Researcher: What is the target, and where is the site?

Modeller: It is a GNAT family acetyltransferase from Rhodobacterales. The binder, a nanobody, is modelled against a short loop between two strands, plus neighbouring loops. All structures and binding changes here are computed predictions, not observations.

Researcher: The target sequence: MSRLLTAILKAKNSPRPSAPEDVLARYIEDPDRIACTLAEAGGEVIGFQSLKRARAGNPYGVTPGWGIIGTYVDANHNGRGIGRRLFDVSHRAAIEAGLPAIDASIGHANTGGQAYYEAMGFRNYGETPSAVMKKFTLS

The starting nanobody, numbered sequentially rather than by an antibody scheme: QLQLVESGGGLVQAGGSLRLSCTASGSTNDMGWFRQGPGKEREFVASIYVGNGEKYYVDSVKGRFTISRDNAKNTLYLQMNSLKSEDTAVYYCAAGTTRGGKRGSHWGKGTRVTVSS

Predicted structure:
Amino acid sequence: MSRLLTAILKAKNSPRPSAPEDVLARYIEDPDRIACTLAEAGGEVIGFQSLKRARAGNPYGVTPGWGIIGTYVDANHNGRGIGRRLFDVSHRAAIEAGLPAIDASIGHANTGGQAYYEAMGFRNYGETPSAVMKKFTLS
Amino acid sequence: QLQLVESGGGLVQAGGSLRLSCTASGSTNDMGWFRQGPGKEREFVASIYVGNGEKYYVDSVKGRFTISRDNAKNTLYLQMNSLKSEDTAVYYCAAGTTRGGKRGSHWGKGTRVTVSS
């Protein structure tokens, strides 16, 4: 798990790689986790989607009680429906958890990520210096 | 109300360097730079998250511009190297805050950068 997350961050050209323990704690051990879904092909993990509940004071400023979603798909496997399949699982988990909405915070320069969430049914509701804010409304 | 004060703009020759600064009067969640060139829409340049230091750049400035922050001074910097004429723009500092769980951006008045050939 931590090797995969480190590789994903490295492929994003992150200026500061995360320590494996910190990455693992953030995604797997997070007490607010609703779902962590992996996509595999040929025994290799090629994608990951994390869904967690926003707490008061969360570092992203998301409305408490909403979901917070993050998506990582290996660039060599883009366009193969992986992101849709990941979201089908996360969407069901969000319904089961009773979330009113899910926040996706996408970098301004990440046009592919913005298009992905639009295709999943997310719609713009604001922006910050670091992100375009999109939401998926559940009820 | 959060105030953002930019400085460091000016006239510089192509290939030159310039450093922009932006001081925030209060707490911010993330900060960034946007720019608006003549006859163009405002575009994202770079941003940084205050808490974890993650940085983001538009492709056209990668390798030439560096965003950084001095947490003690609550000051954001943009180091601009290898400047080109297409970098000519008014540069705006932006900051995000969390007010009652709401997210949004606050903007400075801008600082002009002119790159001459």

Binder Ser105 hydrogen-bonds to the backbone of target Glu127. Is S105M expected to increase affinity?

Modeller: Yes, an increase is expected, and this mutant becomes the running best. Methionine lies along target Glu127, Thr128 and Pro129, probably burying enough surface to outweigh the lost bond.

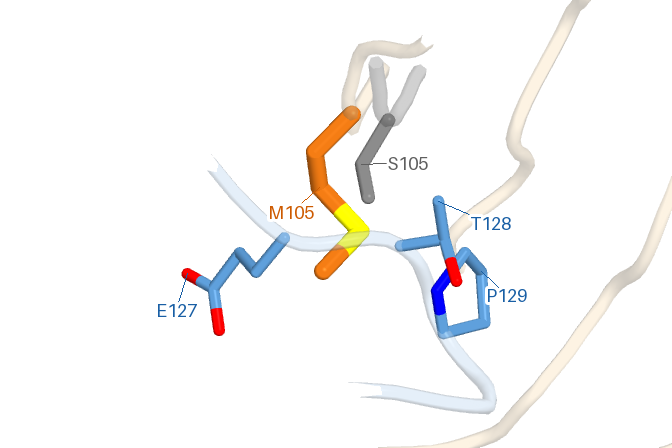
S105M beside target Glu127, Thr128 and Pro129, with the old side chain gray, the new orange and target residues blue. Only one of the repeated predictions is pictured each time, with dashes for its possible hydrogen bonds; the description keeps to bonds found in a majority of the models.

Researcher: Binder Tyr49 touches target Tyr60 and Ser130, and binder Ala94 touches target Pro129. Would you expect Y49L with A94M to loosen the hold?

Modeller: Yes, the predicted hold loosens. Leucine only grazes target Ser130, while methionine reaches target Glu127 through Pro129. The binder shifts, and its Met105 leaves that proline. Either change could be responsible.

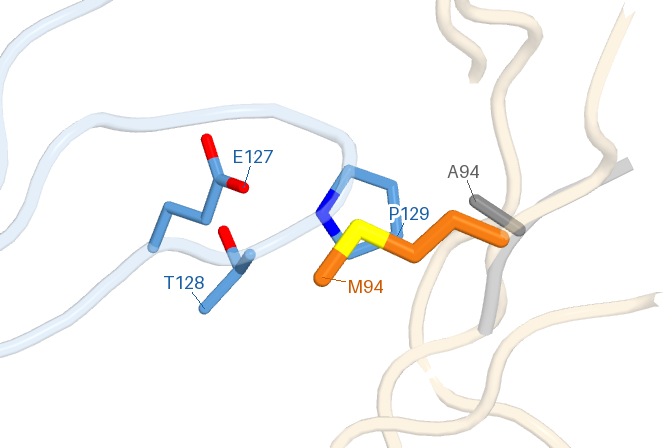
A94M beside target Glu127, Thr128 and Pro129.

Researcher: Binder Thr98 rests against target Gly61. With T98S and Y49F, is binding tightened or loosened?

Modeller: Seemingly neither, in the prediction. Serine just brushes target Gly61, and phenylalanine keeps target Ser130 but loses Tyr60.

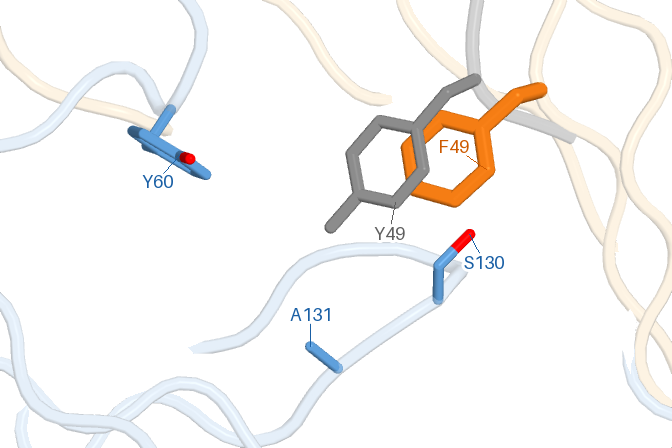
Y49F beside target Tyr60, Ser130 and Ala131.

Researcher: Is Y49F alone, beside target Tyr60 and Ser130, harmful or helpful?

Modeller: Neither, as modelled. The ring still meets target Ser130, so the hydroxyl seems dispensable here. The running best keeps tyrosine.

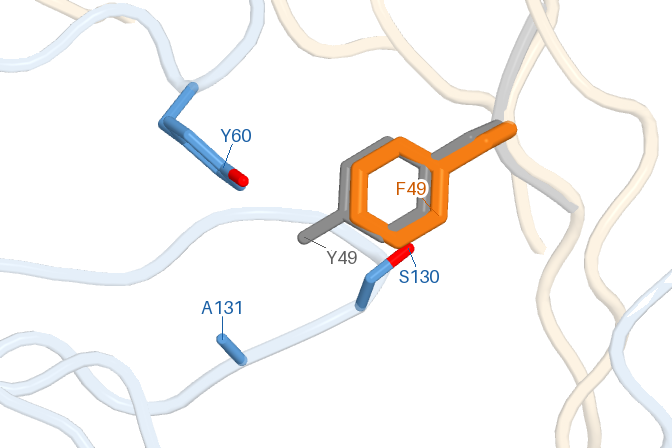
Y49F with target Tyr60, Ser130 and Ala131.

Researcher: Binder Gly32 grazes target Pro129, while binder Tyr56 has no steady contact. What is your verdict on G32D with Y56T?

Modeller: A large predicted hindrance. The binder cannot be placed reliably. Aspartate may force bulk and charge against the proline, though the two changes are not separated.

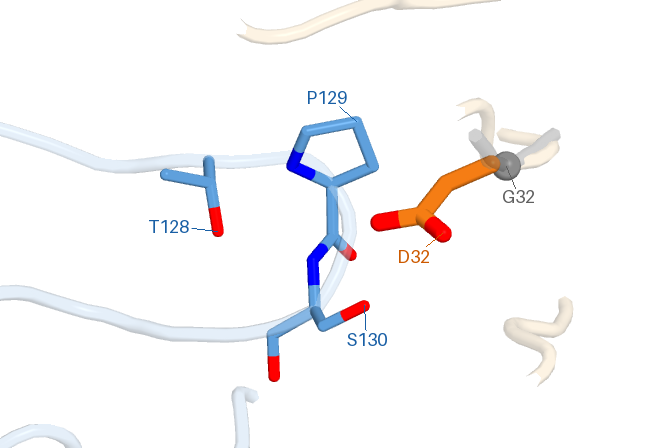
G32D laid onto the earlier pose, beside target Thr128, Pro129 and Ser130.

Researcher: Binder Asp30 hydrogen-bonds to target Thr128 and Ser130 and touches Pro129. Relative to the running best, would D30S raise or lower binding?

Modeller: Neither; predicted binding is about the same, and aspartate stays. Serine preserves the bonds to target Ser130, suggesting that the charge is unnecessary.

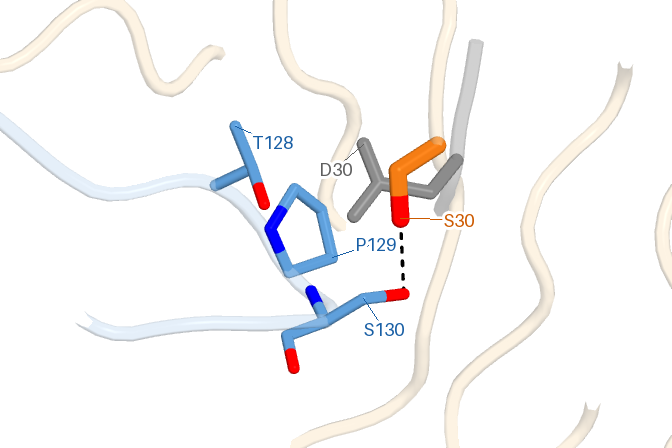
D30S beside target Thr128, Pro129 and Ser130.

Researcher: Binder Ser47 sits against target Pro129 and hydrogen-bonds to Ser130. Is S47L expected to increase affinity?

Modeller: No, a large decrease is expected. Leucine touches both residues but cannot make the bond. The binder shifts, and its Asp30 loses hydrogen bonds too, so leucine probably crowds the loop.

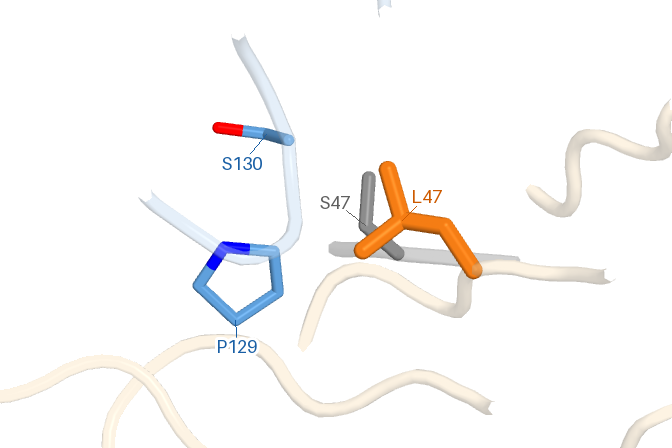
S47L beside target Pro129 and Ser130.

Researcher: Would you expect D30E, lengthening the side chain bonded to target Thr128 and Ser130, to loosen the hold?

Modeller: No, the computed hold is essentially unchanged. Glutamate retains those bonds, which may offset a shift that takes binder Tyr49 off target Tyr60 and binder Ala94 off target Pro129. It is not carried forward.

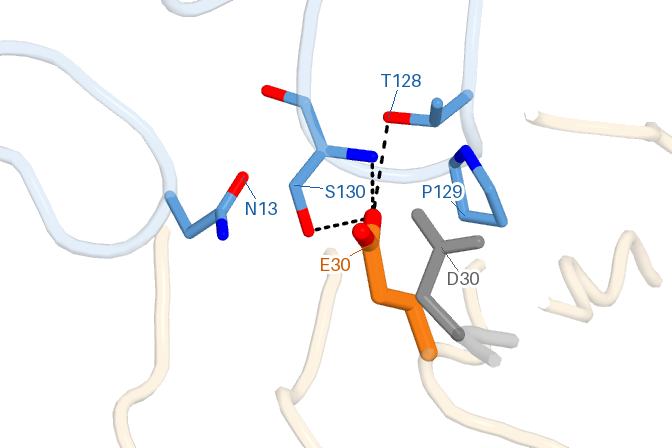
D30E beside target Asn13, Thr128, Pro129 and Ser130.

Researcher: With G32L, replacing the glycine next to target Pro129, is binding tightened or loosened?

Modeller: Greatly loosened, by the look of the prediction. No dependable arrangement emerges, likely because the loop needs the space glycine leaves.

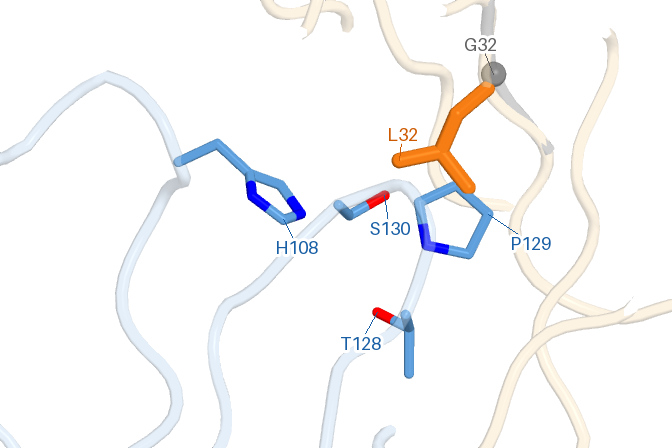
G32L laid onto the earlier pose, beside target His108, Thr128, Pro129 and Ser130.

Researcher: Binder Ser47 bonds to target Ser130, and binder Met105 covers target Glu127 through Pro129. Is S47T with M105Y harmful or helpful?

Modeller: Very harmful, the model suggests, leaving the binder's position uncertain. Threonine's extra methyl or tyrosine's rigid ring might crowd the loop, but neither can be singled out.

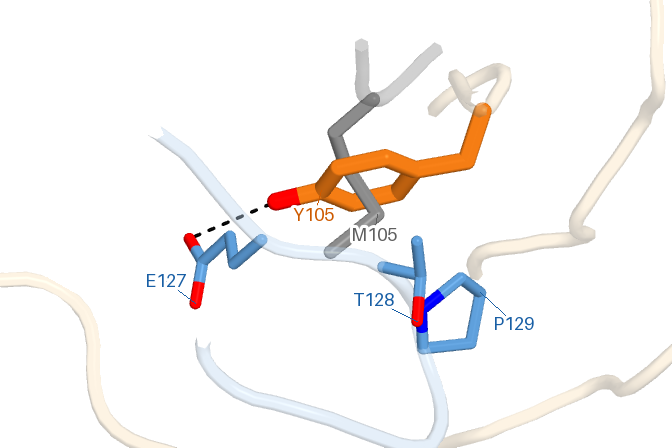
M105Y beside target Glu127, Thr128 and Pro129.

Researcher: D30F replaces the aspartate bonded to target Thr128 and Ser130. Is it a help, a hindrance or neither?

Modeller: A major hindrance to predicted binding, with no trustworthy placement. Phenylalanine cannot supply those bonds and is probably too bulky.

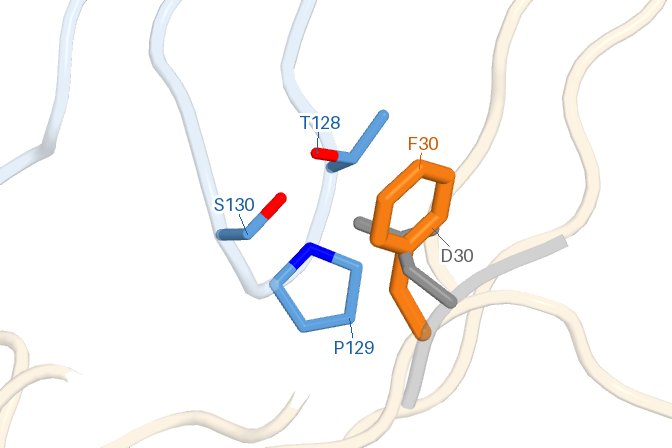
D30F beside target Thr128, Pro129 and Ser130.

Researcher: Binder Asn29 skims target Pro59 and Tyr60. Binder Arg103 forms a salt bridge with target Asp103, bonds to the target's Tyr60 backbone and touches its Gly61 and Met133. Would N29I with R103H raise or lower binding?

Modeller: Raise it, according to the prediction, and both join the running best. Isoleucine settles against target Tyr60, while histidine has no steady contact. Nonpolar contact with the ring may help, but neither change is isolated.

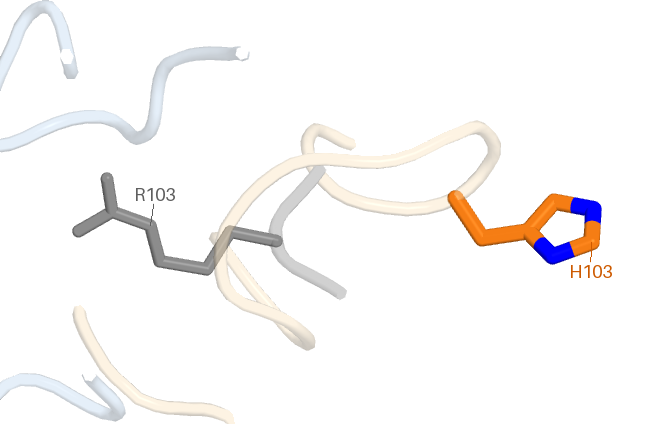
R103H, with the old binder laid onto the new pose and no target residue close enough to draw.

Researcher: Is G32H, at the glycine bordering target Pro129, expected to increase affinity?

Modeller: No, a steep decrease is expected, with no reliable binding geometry. Mutants carrying aspartate, leucine and histidine here all fare alike, which points to a lack of room.

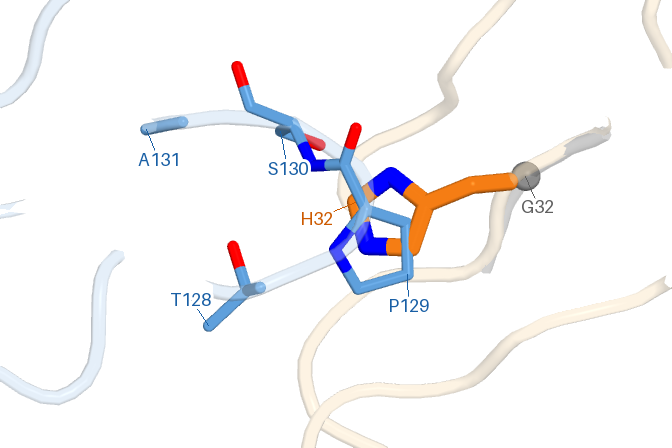
G32H laid onto the earlier pose, beside target Thr128 through Ala131.

Researcher: Binder Tyr49 still leans on target Tyr60 and Ser130. Would Y49I loosen the hold?

Modeller: Yes, the modelled hold loosens. Isoleucine scarcely reaches target Ser130, and binder Ile29, Asn52 and Glu54 lose contacts with target Pro59 or Tyr60. Since phenylalanine is tolerated, an aromatic ring probably supports this patch.

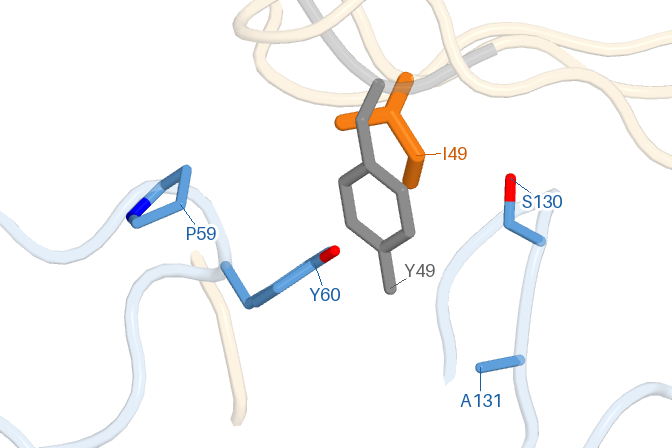
Y49I beside target Pro59, Tyr60, Ser130 and Ala131.

Researcher: With D30H, at the aspartate bonded to target Thr128 and Ser130, is binding tightened or loosened?

Modeller: Much loosened, as computed. Histidine still bonds to target Ser130, but no longer to its backbone or to Thr128. The binder moves, and its Ser47 loses target Ser130. As with phenylalanine, a ring seems too large.

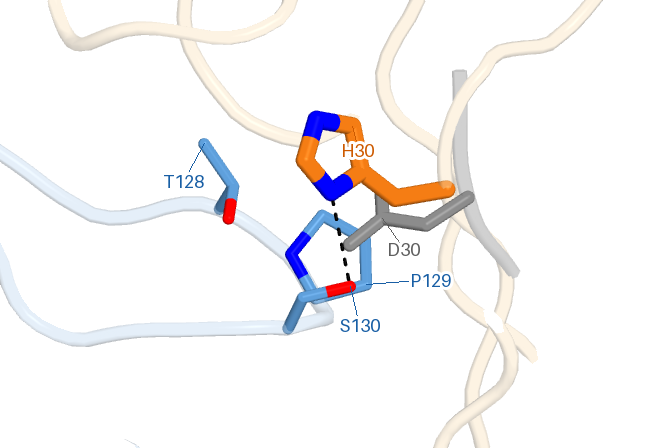
D30H beside target Thr128, Pro129 and Ser130, with the old binder laid onto the new pose.

Researcher: Binder Gly96 lightly meets target Thr128 and Pro129. Binder Arg99 forms a salt bridge with target Asp103 and hydrogen-bonds to target Tyr60, Ser105 and Tyr125. Is G96L with R99Y harmful or helpful?

Modeller: Very harmful, by prediction. Leucine touches target Thr128, tyrosine finds no steady partner, and binder Ile29 and Asn52 lose target Tyr60. In the running best, Arg99 holds much the same site that binder Arg103 holds at the start. Emptying it may be costly, though leucine could also contribute.

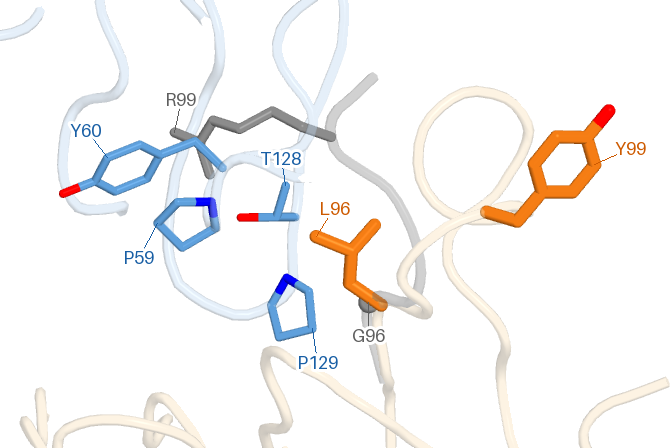
R99Y and G96L with target Pro59, Tyr60, Thr128 and Pro129, the old binder laid onto the new pose.

Researcher: Binder Thr98 now only grazes target Thr128. What is your verdict on T98I?

Modeller: A predicted help, and it is kept. Isoleucine rests on target Gly61, perhaps covering that backbone better, although binder Ile29 loses target Tyr60.

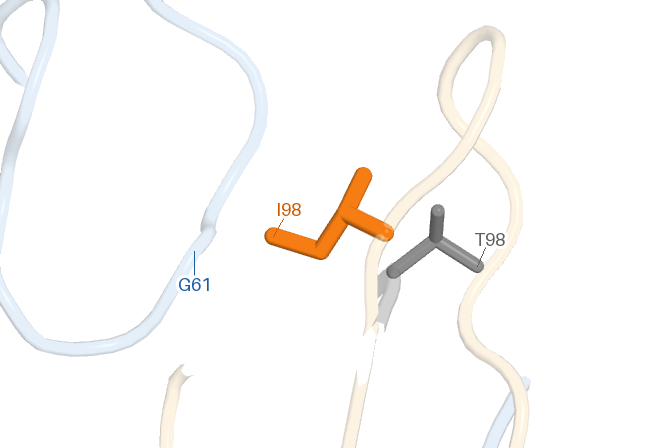
T98I beside target Gly61.

Researcher: Which design is best overall?

Modeller: The one carrying S105M, N29I, R103H and T98I, with far better predicted binding than the start. In its confidently modelled interface, binder His103 bonds to the target's Gly61 backbone and touches target Thr128 and Met133.

Its sequence: QLQLVESGGGLVQAGGSLRLSCTASGSTIDMGWFRQGPGKEREFVASIYVGNGEKYYVDSVKGRFTISRDNAKNTLYLQMNSLKSEDTAVYYCAAGTIRGGKHGMHWGKGTRVTVSS

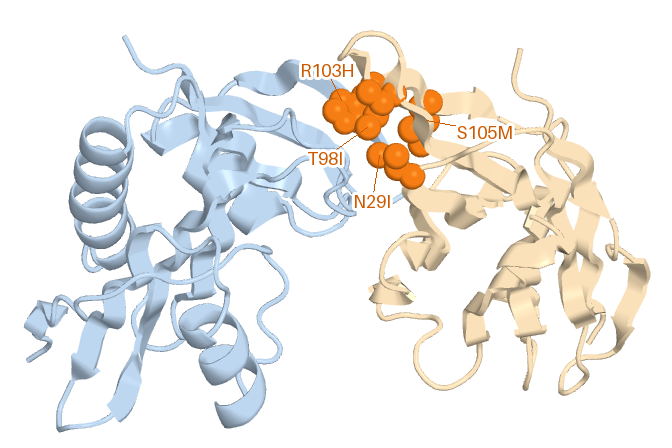
The whole final complex, with the target pale blue, the binder pale orange and side chains that differ from the start as orange spheres.

Researcher: What does this target want from a binder?

Modeller: The predictions favor a close fit around target Pro129 and Ser130. On the binder, that means glycine at 32, serine at 47 and a hydrogen-bonding side chain without a ring at 30, such as aspartate, serine or glutamate. Binder Phe34 and Ala94 line the proline, and binder Phe44 meets target His108.

Around that core, they favor an aromatic ring at binder position 49, methionine at 105 and isoleucine at 98. Binder Ile29 and His103 are supported only as a pair, and Arg99 is probably worth keeping. Avoid side chains at 32, rings at 30, bulk at 47 and branched aliphatic residues at 49.